User: The target is a cupin type-2 domain-containing protein from the Terrabacteria group, possibly a single domain of it: MAADEFDQIFPLGEKNDSFAQYFTGQSYLAPLASGSVPVSNVSFEPGCRNNWHVHHGTAGGGDQILMCTAGSGWYQAEGEDAVSMEPGTVVRVPAGTKHWHGAKADSWFSHVAFITPGEDVSNEWLEPVTDEVYGRLPPNGANA

The starting design is an 80-residue minibinder: GRTLAFEEIEAVTYVERDDSLPIPREYYYLNIAYRPTGRLVLKIIFSVDDNGDSDAEIYGNPDPRDPRSPLRPVRFIEFR

Modelled complex:
């Protein structure tokens, strides 16, 4: 499926070249809002996922809110089973949680995301999610 | 398709803090509107108190070009 054929409510935006080193596969970034709480739409081609990473922050900052708006994806915190994300699924990632998210192997995936503001907010990119780890996930399965 | 162009959306985010509660709480608002009509496409109210307890209310309109399509709880965002 070509990128312009993926049906979703928000714009696809442009190829995510600035962060490509932290993704396996092709993702797209569409900034939706700037200001107090910047918000972006992020779209992932089938099989595309980001590296393991951590959002840091104190004083309420550094939590990440993800909401799937189209397609089907995975969210996984270190040491936990992967969670299926379907349109309307919301995941709250507390600051300090090592996690990743991305598309399922046979589906595009889009989510809206923002990071809660606070103090010392930063993002720490870690290792890629390997094909061995990713390939053990069900192609369109529910949570384990 | 149902995709909105960048010029068809207008987004406003802001934060409010309610210090009058027993445990003060911050509220994060995201309102994304369909610019031609001003009607909301996405509304997120995320809140967290000083103990870290959080809550989210999320509402979406899957067909903002249709004046009869209402803003609803997020369960229906996929529906077409």
């Amino acid at each position: 499926m070509a990128a312009d054929e993926f049906d979703q409510i928000f714009p696809l935006g442009e190829k995510n070249d600035s962060f490509a080193q932290y993704f396996t596969g092709q993702s797209y970034l569409a900034p939706l809002a700037s200001g107090s709480v910047p918000v972006s739409n992020v779209s992932f081609e089938p099989g595309c996922r980001n590296n393991w990473h951590v959002h840091h922050g104190t004083a309420g900052g550094g939590d990440q809110i993800l909401m799937c708006t189209a397609g089907s994806g995975w969210y996984q915190a270190e040491g936990e089973d992967a969670v299926s994300m379907e349109p309307g699924t919301v995941v709250r990632v507390p600051a300090g949680t090592k996690h990743w998210h991305g598309a399922k192997a046979d589906s595009w995936f889009s989510h809206v995301a923002f990071i809660t503001p606070g103090e010392d907010v930063s993002n720490e990119w870690l290792e890629p999610v390997t094909d061995e780890v990713y390939g053990r996930l069900p192609p369109n399965g529910a949570n384990a | 398709g149902r995709t909105l162009a960048f010029e068809e959306i207008e987004a406003v985010t802001y934060v409010e803090r309610d210090d009058s509660l027993p445990i003060p709480r911050e509220y994060y608002y995201l309102n994304i509107a369909y610019r031609p009509t001003g009607r909301l496409v996405l509304k997120i109210i995320f809140s967290v108190d000083d103990n870290g307890d959080s809550d989210a209310e999320i509402y979406g309109n899957p067909d903002p070009r249709d004046p009869r399509s209402p803003l609803r709880p997020v369960r229906f965002i996929e529906f077409r």

Where does it sit?

Advisor: Its strands lie against a largely hydrophobic target sheet that includes Val39, Ile65, Met67, Val90 and Phe114, with Arg92 alongside. It also meets the target's N-terminal loop, around Asp7 to Pro11. All structures and outcomes here are computed predictions, not laboratory measurements.

User: What do the binder mutations Arg2Lys and Leu4Phe do? Arg2 forms a salt bridge with target Asp7, and Leu4 rests on target Ile9 and pairs with its backbone.

Advisor: Computed binding goes down sharply. Phe4 keeps both interactions, but Lys2 only grazes the target, and binder Pro64 leaves target Ile9. The lost salt bridge may contribute, although neither mutation is tested alone.

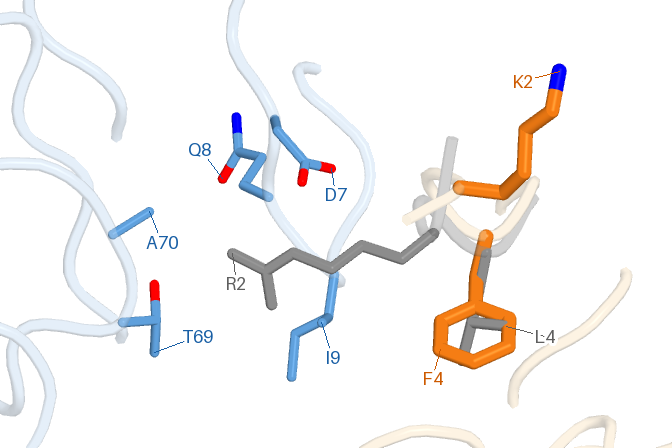
Leu4Phe and Arg2Lys near target Asp7, Gln8 and Ile9, with old side chains gray, new ones orange and target residues blue. Dashes in these pictures mark polar contacts in a single prediction; the text follows the consensus of the predictions, so the two can differ.

User: How about Leu4Ser, Phe46Ile and Arg80Tyr? Leu4 touches target Ile9, Phe46 covers target Ile65, Arg92, Phe114 and Thr116, and Arg80 has no stable partner.

Advisor: This step badly underperforms in silico. No reliable placement emerges, so there are no new contacts to read. Shrinking two hydrophobic interface residues is a plausible cause.

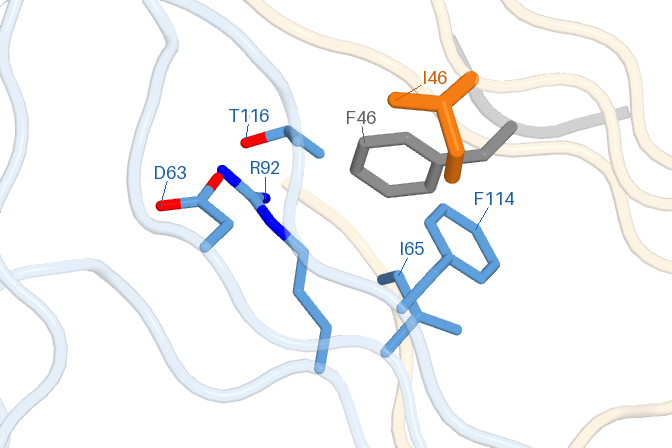
Phe46Ile beside target Ile65, Arg92, Phe114 and Thr116.

User: And Thr3Ser with Val41Pro? Thr3 hydrogen-bonds to the backbone of target Gln8, while Val41, in the binder's third strand, touches target Phe10.

Advisor: The pair is predicted to impair binding severely. Ser3 loses the hydrogen bond and Pro41 shifts to target Ile9, though contacts appear elsewhere with target Leu32 and Val90. Proline lacks a backbone amide hydrogen and may distort the strand.

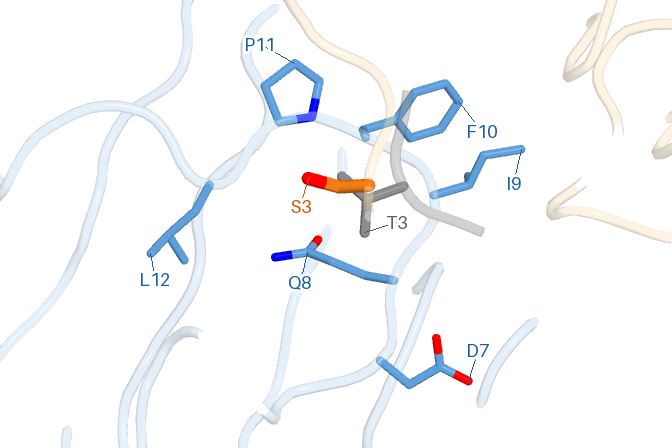
Thr3Ser alongside the target loop from Asp7 to Leu12.

User: What of Thr3Tyr, Leu30Met and Ile58Met? Thr3 bonds to target Gln8, Leu30 touches target Val39, and Ile58 lies on target Met67 and Val90.

Advisor: The variant falls far below the start in silico. Tyr3 trades the hydrogen bond for contact with target Phe10 and Pro11. Met30 spreads to target Val112 and Phe114, Met58 moves to target Gly88, and binder Leu42 leaves target Met67. Uncovering Met67 and losing the bond may outweigh the added contacts.

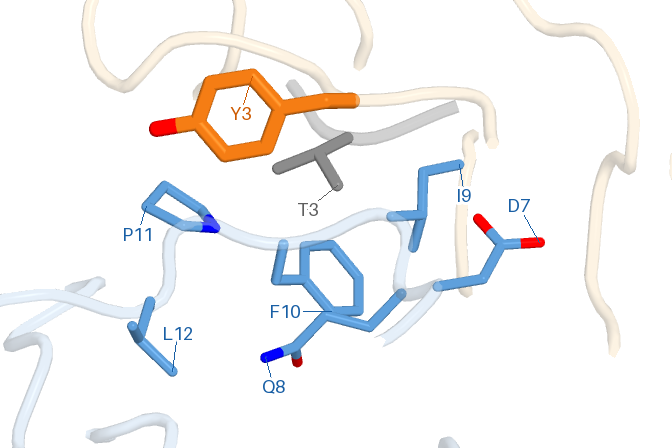
Thr3Tyr near target Gln8, Phe10 and Pro11.

User: Take Ile9Trp, Phe46Glu and Asp55Ser. Binder Ile9 touches target Pro11, Phe46 covers the patch around target Phe114, and Asp55 makes no lasting contact.

Advisor: Computed binding drops steeply, and the complex has no dependable arrangement. A carboxylate on a mostly hydrophobic patch is probably costly, and the bulky tryptophan could add to that.

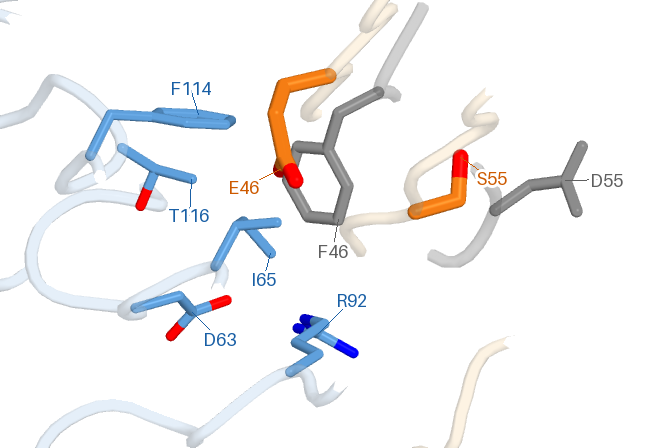
Phe46Glu and Asp55Ser with target Asp63, Ile65, Arg92 and Phe114.

User: What about Leu30Val and Phe76Ile? Leu30, in the second strand, meets target Val39, while Phe76 has no regular partner.

Advisor: They are predicted to improve binding, and both carry forward in the current lead. Val30 touches target Val37 as well as Val39, Ile76 stays unengaged, and binder Ser54 gains a hydrogen bond to target Arg92. Beta-branched valine suits strands and may fit more neatly, but the credit belongs to the pair.

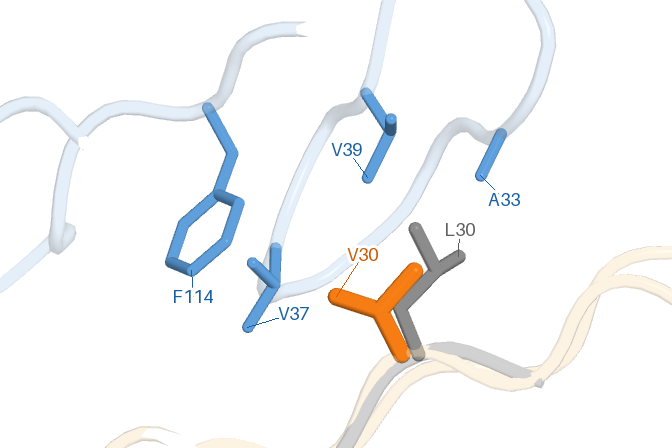
Leu30Val among target Ala33, Val37, Val39 and Phe114.

User: How do Ile44Asn and Phe79Leu fare? Ile44 rests on target Phe114, and Phe79 just brushes target Arg92.

Advisor: They underperform the current lead by a wide margin in silico. Leu79 finds target Val91, but Asn44 disengages and binder Thr3 loses its backbone pairing with target Gln8. A polar amide likely makes a poor replacement for isoleucine against an aromatic ring.

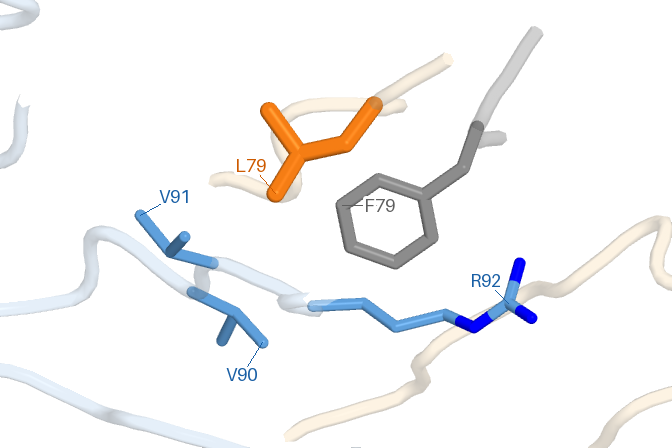
Phe79Leu near target Val90, Val91 and Arg92, with the old binder overlaid on the new pose.

User: And Thr3Tyr with Leu42Trp? Thr3 holds the backbone of target Gln8, and Leu42 sits against target Phe10 and Met67.

Advisor: Predicted binding is much worse, with no trustworthy pose. Tryptophan may be too large for that spot. However, both variants carrying Tyr3 do poorly, so either mutation could be responsible.

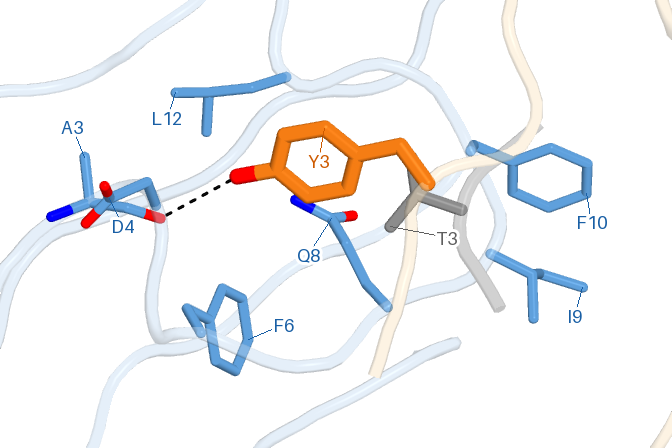
Thr3Tyr beside target Phe6, Gln8, Ile9 and Phe10.

User: What happens with Phe6Gln and Phe46Tyr? Binder Phe6 touches target Pro11, Gly13 and Ala30, and Phe46 now lies on target Phe114 and Thr116.

Advisor: Computed binding holds about level, so the current lead stays. Gln6 hydrogen-bonds to the backbone of target Pro31. Tyr46 keeps the ring's contacts and adds a hydrogen bond to target Asp63. The polar gains may offset the packing lost at position 6.

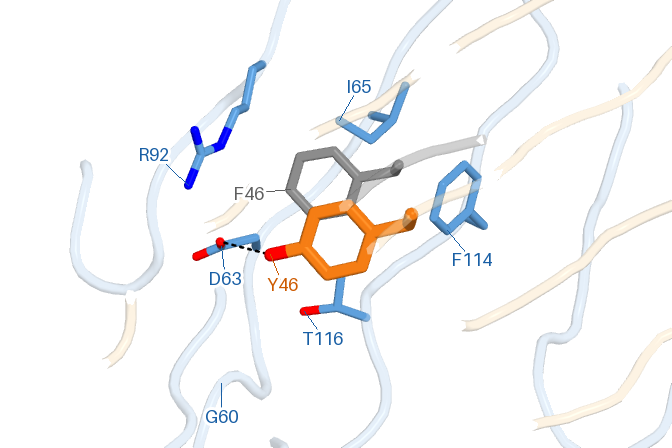
Phe46Tyr with target Asp63, Phe114 and Thr116.

User: Consider Ala11Gly, Val30Ser and Ile58Phe. Ala11 touches target Ala33, Val30 meets target Val37 and Val39, and Ile58 meets target Met67 and Val90.

Advisor: This step roughly ties in silico and is not kept. Gly11 makes only faint contact, Ser30 hydrogen-bonds to the backbone of target Val37, and Phe58 additionally reaches target Ile65 and Phe114. The broader ring perhaps compensates for two smaller residues.

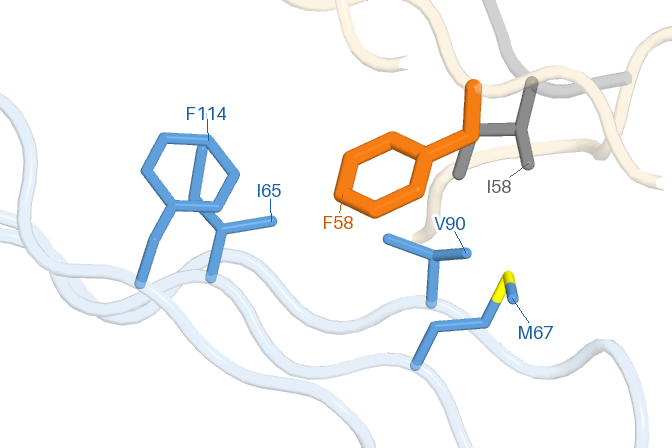
Ile58Phe against target Ile65, Met67, Val90 and Phe114.

User: What about Ile58Val and Phe79Ile? Ile58 still lies on target Met67 and Val90, and Phe79 skims target Arg92.

Advisor: Predicted binding is essentially unchanged, and neither carries forward. Val58 hardly reaches target Met67, while Ile79 contacts target Tyr75 and Val91 and pairs with the backbone of Arg92. A closer tail may balance the thinner packing.

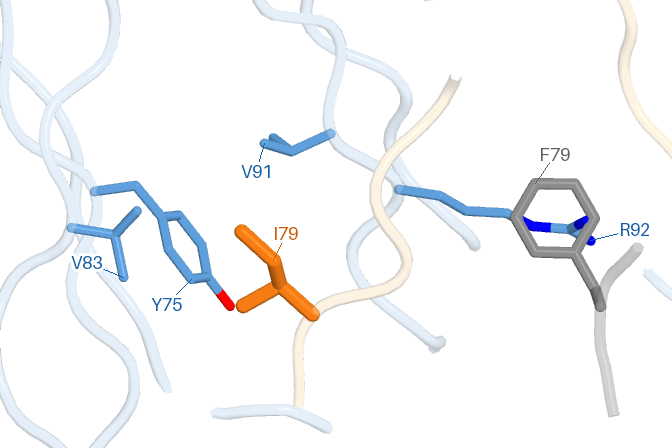
Phe79Ile near target Tyr75, Val91 and Arg92, with the old binder superimposed on the new pose.

User: And Ile9Leu with Glu78Asp? Binder Ile9 touches target Pro11, and Glu78 has no consistent contact.

Advisor: Computed binding goes up greatly, and both join the current lead. Leu9 reaches target Phe10 as well as Pro11. Asp78 settles against target Arg92, as do binder Ile76 and Arg80, while binder Phe79 meets target Pro94. Leucine's shape may suit the loop, and the shorter acid may let the tail lie closer, but their shares cannot be separated.

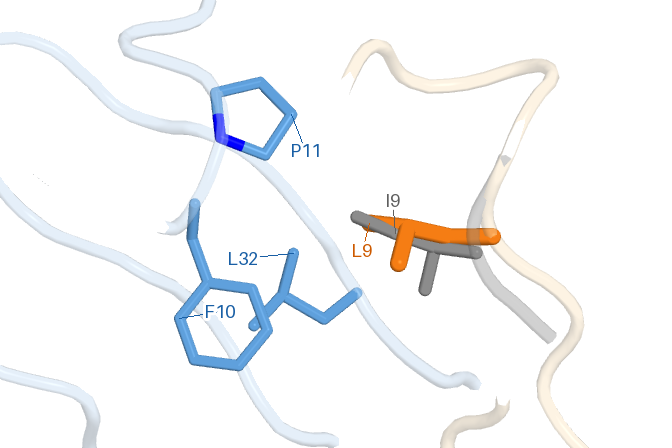
Ile9Leu beside target Phe10, Pro11 and Leu32.

User: How about Gly52Asn, Ile77Gln and Arg80Lys? Gly52 grazes target Ala59 and Gly60. Ile77 touches target Val91 and pairs with the backbone of Val90 and Arg92. Arg80 rests on target Pro94 and, despite the like charge, Arg92.

Advisor: These are predicted to impair binding heavily. Asn52 touches target Ala59, and Gln77 keeps the backbone bonds but loses target Val91. Binder residues 76, 78, 79 and 80 all give up interactions with target Arg92. Backbone pairing at position 77 seems insufficient to seat the tail.

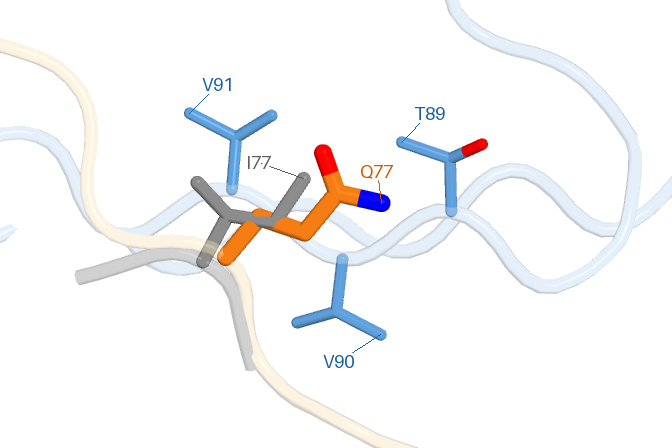
Ile77Gln along target Thr89, Val90 and Val91.

User: What do Val15Lys, Tyr28Leu and Ile77Trp do? Val15 brushes target Ser36, Tyr28 covers target Ser36, Val37 and Pro117, and Ile77 pairs with the target strand around Val91.

Advisor: The design strongly underperforms in silico. Lys15 has no steady partner, Leu28 retains only target Val37, and Trp77 loses the backbone bonds. Leucine probably covers too little, while tryptophan may pry the tail away.

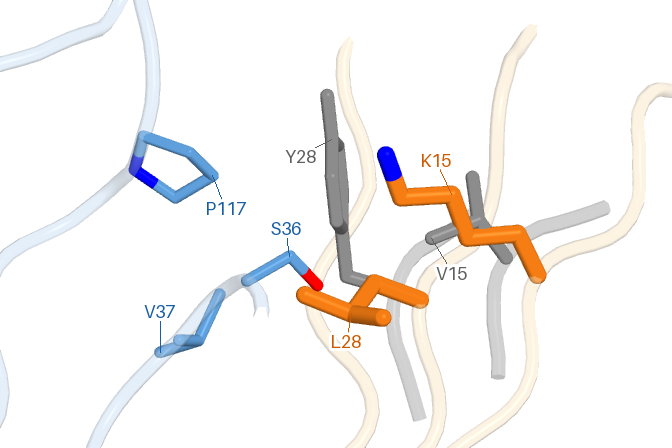
Tyr28Leu and Val15Lys near target Ser36, Val37 and Pro117.

User: Take Ala56Val, Gly60Phe and Pro62Asp. Ala56 scarcely reaches target Ile65 and Arg92, binder Gly60 has no stable contact, and Pro62 grazes target Ile9.

Advisor: This step outperforms the current lead in silico, and all three are kept. Val56 presses on target Ile65 and Arg92, Phe60 spans target Ile9, Phe10, Met67 and Thr69, and Asp62 remains peripheral. Binder Ile58 also gains target Phe114. Larger hydrophobic side chains on the fourth strand likely fill unused space.

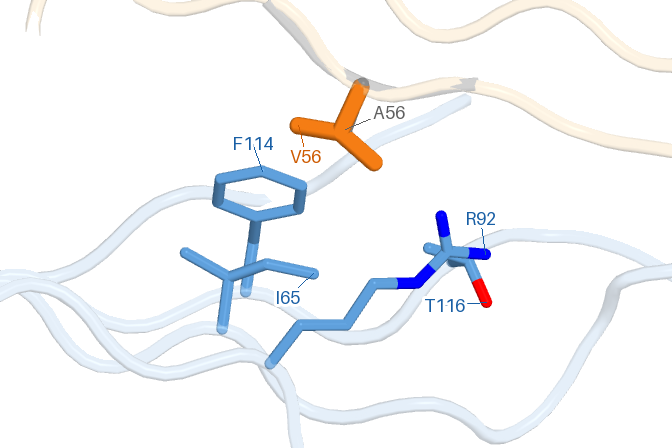
Ala56Val with target Ile65, Arg92, Phe114 and Thr116.

User: And Tyr28Leu, Leu42Lys and Val48Ser? Tyr28 covers target Ser36, Val37 and Pro117, Leu42 meets target Phe10 and Met67, and Val48 skims target Ala59 and Gly60.

Advisor: Computed binding goes down a long way, and no credible placement remains to explain why. Burying lysine's charge among hydrophobic residues is a likely penalty, perhaps compounded by losing the tyrosine ring.

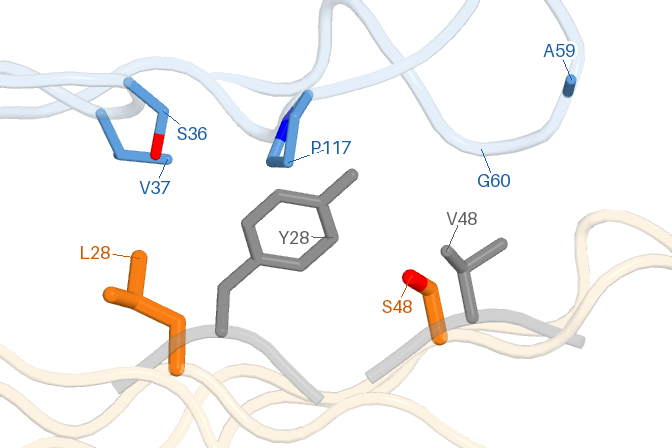
Tyr28Leu and Val48Ser near target Ser36, Val37, Ala59, Gly60 and Pro117.

User: Which design comes out best?

Advisor: The one carrying Ile9Leu, Leu30Val, Ala56Val, Gly60Phe, Pro62Asp, Phe76Ile and Glu78Asp. It is predicted to bind far better than the start, with a confidently modelled interface. Its sequence is: GRTLAFEELEAVTYVERDDSLPIPREYYYVNIAYRPTGRLVLKIIFSVDDNGDSDVEIYFNDDPRDPRSPLRPVRIIDFR

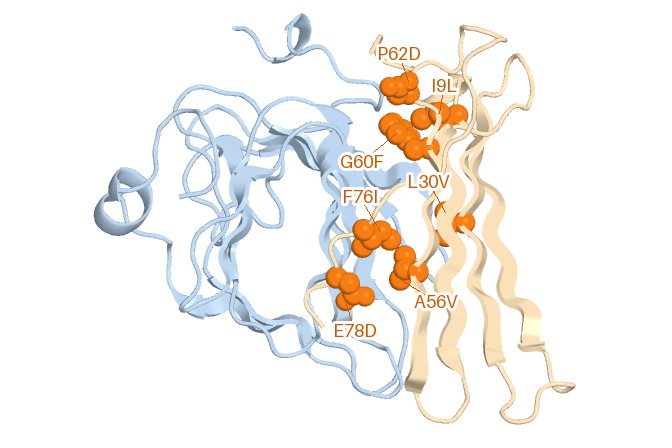
The whole final complex, with the target pale blue, the binder pale orange and side chains that differ from the start as orange spheres.

User: What does this target want from a binder?

Advisor: The predictions favor a well-filled hydrophobic face, though mutations come in groups, so preferences at single positions are inferences. Binder Leu9, Leu42 and Phe60 gather around target Phe10, while beta-branched Val30, Ile44, Val56 and Ile58 on the binder cover the target's sheet. Aromatic rings suit binder positions 28 and 46, near target Pro117. Positions 6, 11, 30 and 58 show some tolerance when other mutations accompany them.

Backbone pairing holds both ends: binder Thr3 and Leu4 with target Gln8 and Ile9, and binder Ile77 and Phe79 with the target strand from Val90 to Arg92. The favored tail has isoleucine at 77 and lies close around target Arg92.

The predictions disfavor variants with charged or amide side chains at binder positions 42, 44, 46 or 77, proline at 41, leucine at 28, or large aromatics at 3, 42 or 77.